Side-chain swaps in a nanobody against the toxin HicA

The target was the toxin HicA from Candidatus Paceibacterota, possibly a single domain of it: MTKRAKRVKKLSTSPENIRFEVLDAILLEHGFICRQPSSGSSHYIYYKKKKQITVPYKRPFIKEVYIKRVRELIEDEKK

The starting nanobody, numbered sequentially rather than by an antibody scheme, was: QVQLVETGGGLVQAGGSLRLSCAASGSVSGILAFGWFRQAPGKEREFVATIYSDGGSGYYADSVKGRFTISRDNGKNMVYLQMHSLKPEDTAIYYCAARGRGLQQSPGYDNYWGQGTQVTVSS

Folding the sequences together gives this model.
């Protein structure tokens, strides 16, 4: 299993323990481009062709609902 | 409002090394992350490495892990990509990129990109 696959697997096995930096790196490696948020916004918008996902920044861990959304989006690409 | 200029590209033999530099200017205090991306002829741009302003080690694509190192010099607003054990498949235009935290007076949402620097690895 590649390191990329291990990082993606964490979205399923440890979704409550994903830092923004880890999620961001996963999305970037899967070809998404991140738009920087406006001042005062915590929402990072990732897009790839026609796909878009918004991830609200939070420390220390991103809310689990957004981790599930990213996991589903990436798993859909495997089809 | 942020300008990025890449340098250090060139022609190198397989197994060789190069160090890419990215000079950042403008409103750099608001930058969340710097990164390197690359694009080979006829292919989509792909992620190489990123480093965050909060410190820590970089994050890398699997294809370059163990061979490339991203680093930054905050005092000079420089970001580096040290490349070792280069392979012909590393041949590409390498782009420096930055993402900001946003600006209250400026509603822009775009990533900042440099012009790119060519890296060519011959066998």

All structures and binding effects here came from computation, not measurement.

Step 1. The variant with tyrosine in place of Thr50 was predicted to bind more weakly than its parent, the starting design. This CDR2 threonine had rested against target Leu28, whereas the variant could not be placed on the target with confidence. The ring may have been too large for the space beside that helix. Threonine stayed.

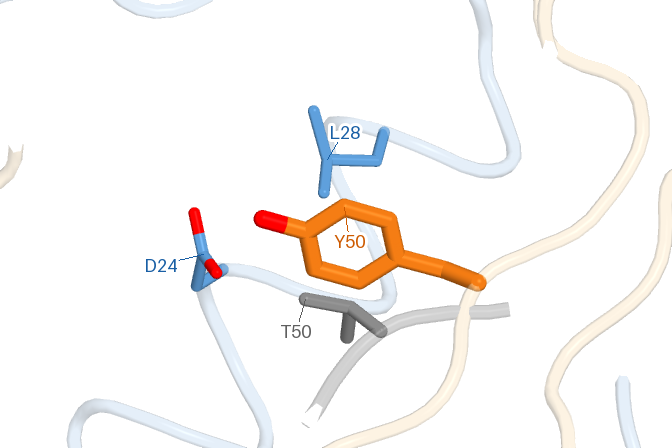
Tyrosine in place of Thr50 near target Asp24 and Leu28, with the old side chain gray, the new one orange and target residues blue. Each close-up shows one of several predicted models, with close polar atoms joined by dashes; the description keeps to bonds found in a majority of the models.

Step 2. With glutamine in place of Tyr109 in CDR3, predicted affinity was essentially unchanged. The tyrosine had lain against target Arg35 and Ser38, hydrogen bonding to Ser38 and, backbone to backbone, to Gln36. Glutamine made no lasting contact, and binder Asp110 also lost its bond to Gln36. These contacts apparently contributed little, and the parent was retained.

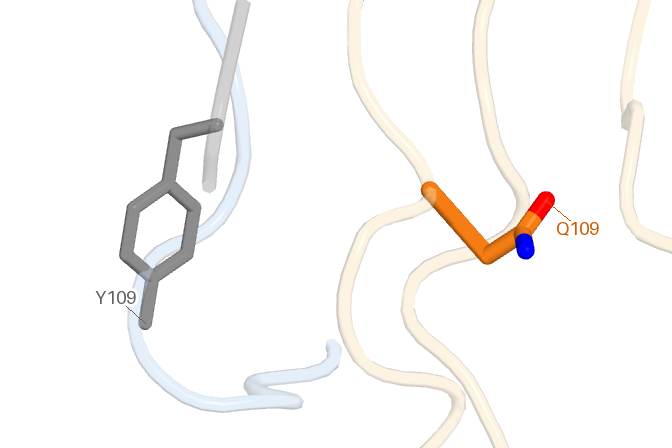
Glutamine in place of Tyr109, with the old binder laid onto the new pose.

Step 3. The binder received serine in place of Gly55 and lysine in place of Arg99, and a large enhancement of predicted binding followed. In CDR2, Ser55 hydrogen bonded to target Glu21, where glycine had made no stable contact. Binder Tyr59 also gained a bond to Glu21, and binder Asp54 no longer sat close to that like charge. In CDR3, lysine kept arginine's salt bridge to target Asp24 and its contact with Cys34, adding packing against Phe20, Asp24 and Tyr44. Either swap, or both, could have supplied the gain, and together they formed the new parent.

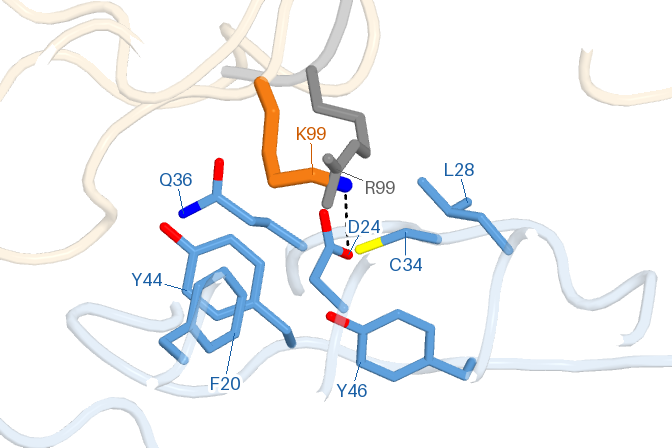
Lysine in place of Arg99, among target residues including Phe20, Asp24, Cys34 and Tyr44.

Step 4. With tyrosine in place of Asp110, the complex was predicted to form far less readily. This CDR3 aspartate had packed against target Gln36 and hydrogen bonded to its backbone. No reliable binding arrangement emerged for the variant, so crowding by the ring was only a possible explanation. The swap was dropped.

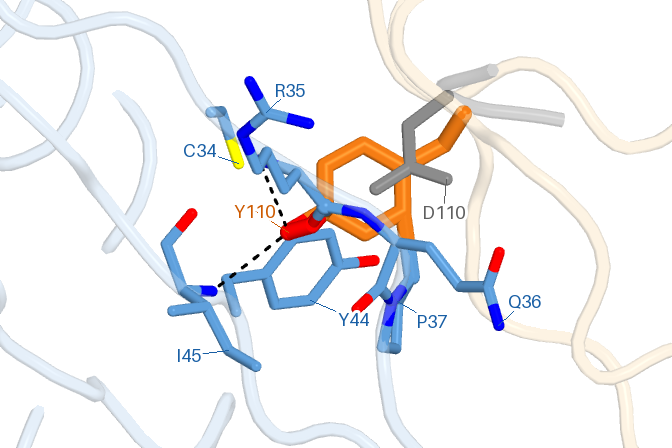
Tyrosine in place of Asp110, near target residues including Cys34, Arg35, Gln36 and Pro37.

Step 5. Proline in place of Gly102 proved beneficial to modelled binding. The glycine, in CDR3, had hydrogen bonded through its backbone to target Ser42 and Tyr44. Proline instead packed against both and against target Tyr57, while binder Tyr52 gained a bond to the backbone of target Glu21. Proline sits well against aromatic rings and stiffens a loop, which may have outweighed the lost bonds. It was carried forward.

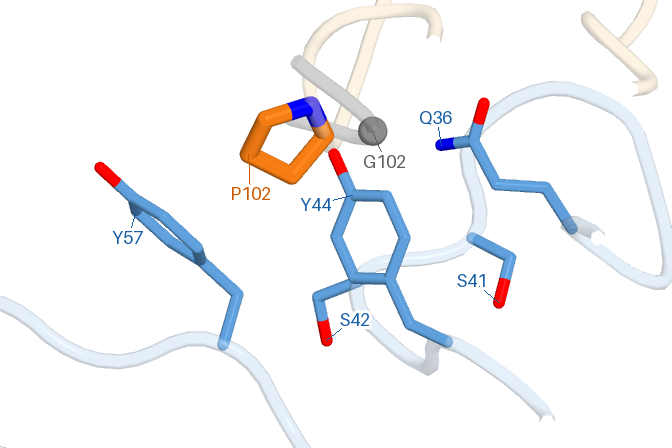
Proline in place of Gly102, with target Gln36, Ser41, Ser42, Tyr44 and Tyr57.

Step 6. For asparagine in place of Gly108, computed binding stayed about level with the parent. Neither residue engaged the target consistently from this CDR3 position, which probably explained the indifference. A contact gained elsewhere, between binder Lys65 and target Lys3, brought no evident benefit. Glycine remained.

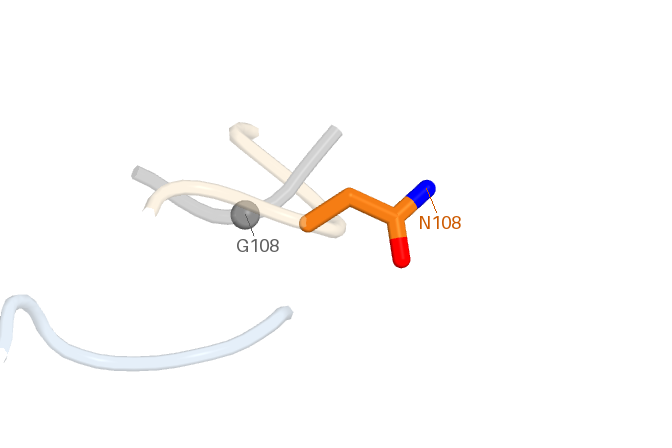
Asparagine in place of Gly108, with the old binder superposed on the new pose.

Step 7. The variant carrying leucine in place of Tyr59 was expected to bind less tightly than the parent. This CDR2 tyrosine had touched target Arg7, Glu21 and Ala25 and hydrogen bonded to Glu21. Leucine, whose side chain cannot make that bond, lay against Ala25, Leu28 and Glu29 instead. Although some contacts appeared elsewhere, the binder's framework lost packing on target Glu29 and Arg4. The site seemed to suit tyrosine's reach and polar tip, and tyrosine was kept.

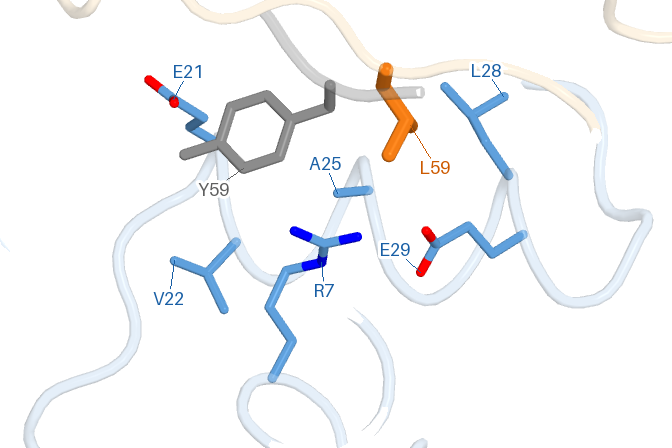
Leucine in place of Tyr59, with target Arg7, Glu21, Val22, Ala25, Leu28 and Glu29.

Step 8. Once serine stood in place of Tyr109, predicted affinity was higher. In this parent the tyrosine only grazed target Gln36, whereas serine formed a main-chain hydrogen bond with it. Binder Asn111 and Gln104 gained bonds to the backbones of target Gln36 and Gly40, respectively, though binder Tyr52 and Lys99 gave up some contact with the helix. CDR3 may have settled better as a whole, since the serine side chain itself added no contact. This variant became the parent.

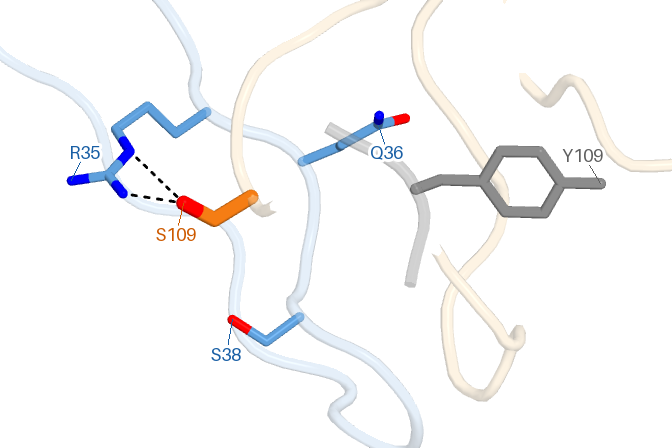
Serine in place of Tyr109 near target Arg35, Gln36 and Ser38, with the old binder laid onto the new pose.

Step 9. The binder next took leucine in place of Ser109, with no net effect on predicted binding. Leucine merely brushed target Arg35 and Gln36, and the bonds to Gln36 from binder residues 109 and 111 disappeared. Neither those bonds nor small size, then, readily explained serine's earlier advantage over tyrosine. Serine stayed.

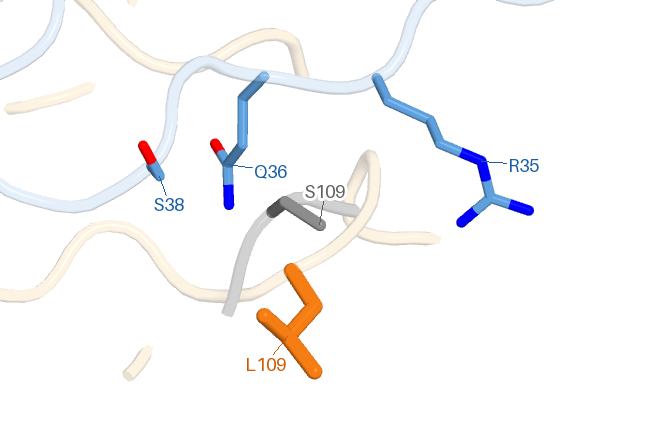
Leucine in place of Ser109, beside target Arg35, Gln36 and Ser38.

Step 10. With valine in place of Leu103, the modelled complex formed less readily. This CDR3 leucine had packed against target Ser41 and Ser42 and shared a backbone hydrogen bond with Ser41. Valine held no persistent contact, and binder Gln104, Ser106 and Asn111 lost their bonds to the same target loop. Valine branches next to the backbone and may have distorted this stretch of CDR3. It was not kept.

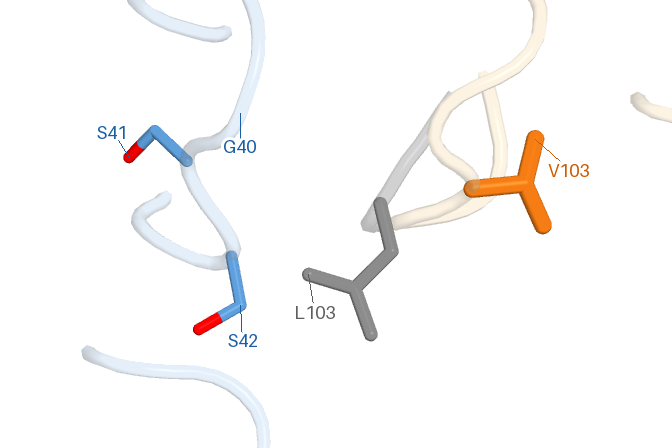
Valine in place of Leu103, beside target Gly40, Ser41 and Ser42.

Step 11. Arginine in place of Lys99, together with glutamate in place of Asp110, was inconsequential for predicted binding. Arginine preserved the salt bridge to target Asp24 but lost lysine's packing against Phe20 and Tyr44. Glutamate kept the backbone bond to target Gln36 and added a salt bridge to Arg35. A loss and a gain might have cancelled, or both might have been small. Neither swap was carried forward.

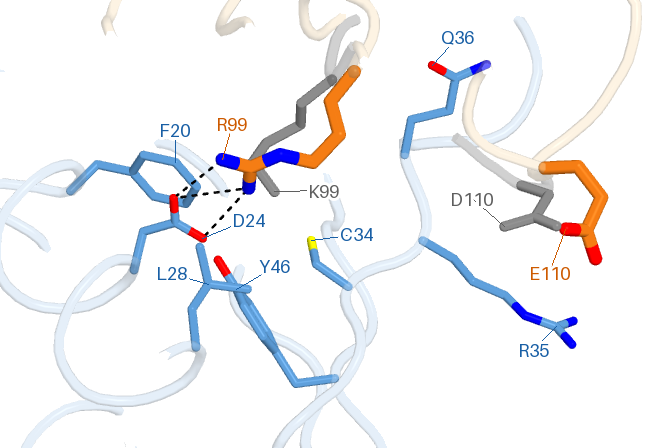
Arginine in place of Lys99 and glutamate in place of Asp110, with target residues including Phe20, Asp24, Arg35 and Gln36.

Step 12. For tryptophan in place of Tyr59 with methionine in place of Pro102, computed binding deteriorated sharply. Tryptophan lay against target Arg7, Val22 and Ala25 but lacked the bond to Glu21. Methionine retained none of proline's packing against target Ser42, Tyr44 and Tyr57. Both losses were plausible causes, and their shares could not be separated. The parent stood.

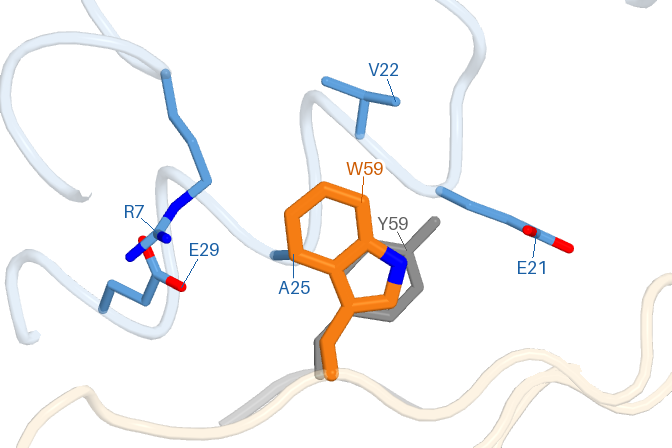
Tryptophan in place of Tyr59, with target Arg7, Glu21, Val22, Ala25 and Glu29.

Step 13. The variant with aspartate in place of Lys99 was predicted to bind far more weakly than the parent. Lysine had paired with target Asp24 while lying against Phe20, Cys34 and Tyr44. The variant gave no trustworthy bound structure, but a short acidic side chain would probably repel Asp24 and forfeit much of that packing. Lysine was retained.

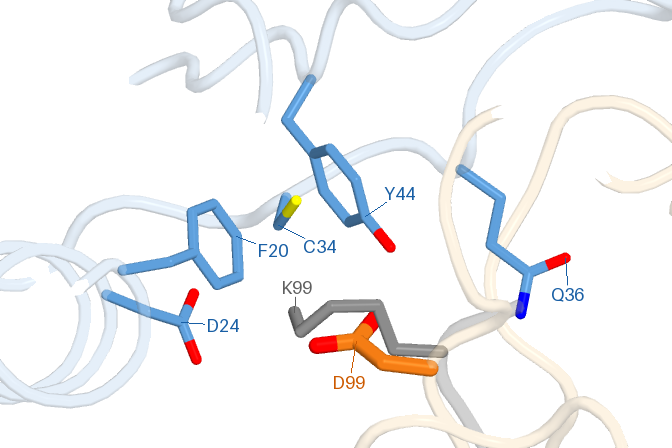
Aspartate in place of Lys99, with target Phe20, Asp24, Cys34, Gln36 and Tyr44.

Step 14. Once tyrosine was in place of Lys99, expected affinity was about the same. Tyrosine replaced the salt bridge to target Asp24 with a hydrogen bond and packed against Asp24, Cys34 and Tyr44. Positive charge therefore seemed dispensable, provided that the side chain could donate a hydrogen bond and cover the nearby surface. The parent kept its lysine.

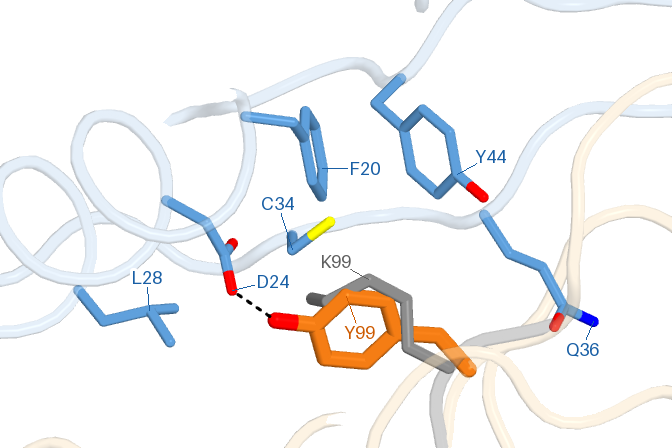
Tyrosine in place of Lys99, among target residues including Phe20, Asp24, Cys34 and Tyr44.

Step 15. The binder was given phenylalanine in place of Gly100, and predicted binding was enhanced. Both residues made the same backbone hydrogen bonds from CDR3 to target Gln36 and Tyr44, so local contacts did not explain the gain. Elsewhere, binder Leu32 reached target Tyr57, binder Phe37 met target Ile33, and binder Tyr52 bonded to the backbone of target Ala25. Binder Asp62 lost both a hydrogen bond and a like-charge approach to target Glu29. Replacing a flexible glycine may have adjusted how the whole nanobody sat. The swap joined the parent.

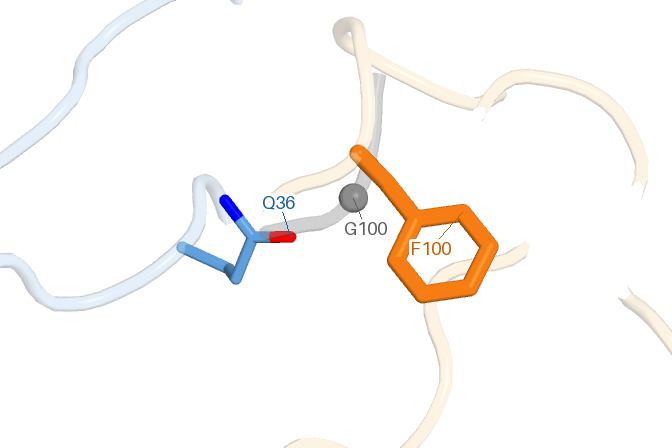
Phenylalanine in place of Gly100, beside target Gln36.

Step 16. With glutamate in place of Leu103, the complex was predicted to form about as readily as before. Leucine's backbone bond, in this parent to target Gly40, disappeared, and glutamate only skimmed target Arg59. Binder Gln104 and Ser106 lost their bonds to the target loop, much as with valine. Here, however, binder Gln105 bonded to target Gln36 and Pro37, and binder Pro102 packed against Pro37, perhaps compensating. Leucine remained.

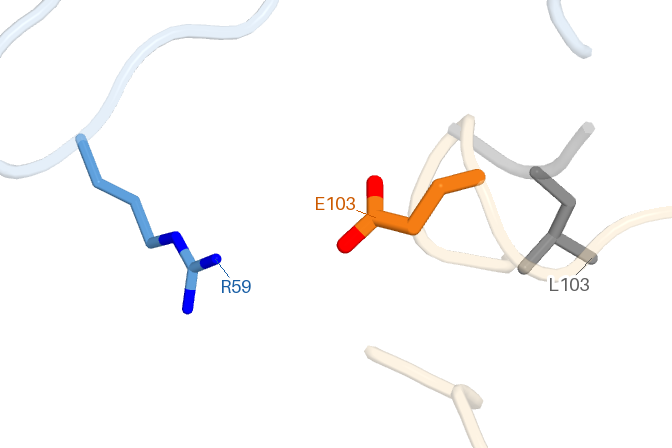
Glutamate in place of Leu103, near target Arg59.

Step 17. Tyrosine in place of Ala98 was detrimental to modelled binding. This CDR3 alanine had scarcely reached target Gln36, while tyrosine bonded to it through the backbone. However, binder Phe37 left target Ile33, binder Tyr52 lost its bond to target Ala25, and binder Leu103 switched from target Gly40 to Ser41. The added bulk may have disturbed the fit indirectly. Alanine stayed.

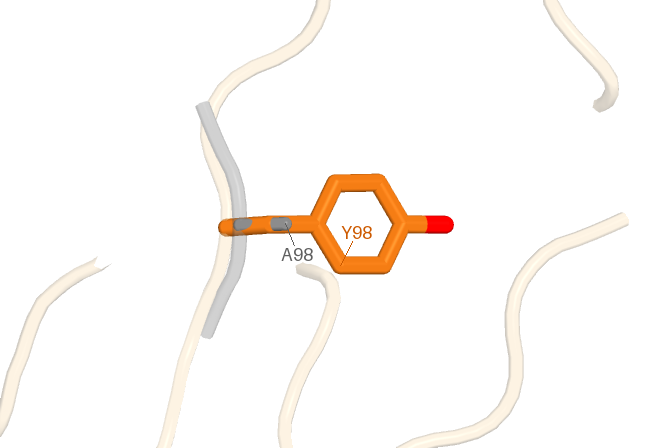
Tyrosine in place of Ala98, with no target residue close enough to be drawn.

The best design overall came from step 15 and was predicted to bind far better than the start, with a confidently modelled interface. It carried Ser55, Lys99, Phe100, Pro102 and Ser109, in this sequence: QVQLVETGGGLVQAGGSLRLSCAASGSVSGILAFGWFRQAPGKEREFVATIYSDSGSGYYADSVKGRFTISRDNGKNMVYLQMHSLKPEDTAIYYCAAKFRPLQQSPGSDNYWGQGTQVTVSS

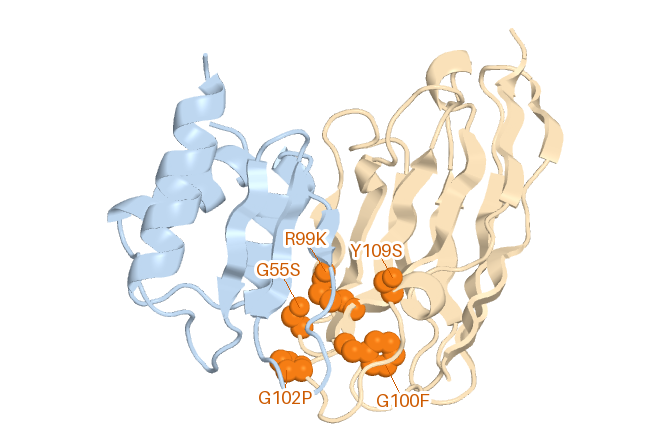
The whole final complex, with the target pale blue, the binder pale orange and the side chains that differ from the start as orange spheres.

The predictions favored a binder that offered hydrogen bond donors to the target's acidic helix. Binder Ser55 and Tyr59 served target Glu21, while binder Tyr52 and Lys99 served target Asp24. Position 99 suited a long donor that could also pack, with tyrosine matching lysine. Around these bonds, binder Leu32, Phe37, Phe47 and the compact Thr50 covered a nonpolar surface that included target Phe20, Leu28 and Ile33.

Along the target loop from Gln36 to Ser42, the predictions favored a CDR3 that bonded largely through backbone atoms, so loop shape probably mattered as much as side-chain chemistry. The preferred binder residues were phenylalanine at 100, proline at 102 against target Tyr44 and Tyr57, leucine or glutamate at 103, and serine or leucine at 109. The swaps to avoid were an acid at 99, tyrosine at 50, 98 or 110, valine at 103, and replacements for Tyr59 that gave up its bond to target Glu21.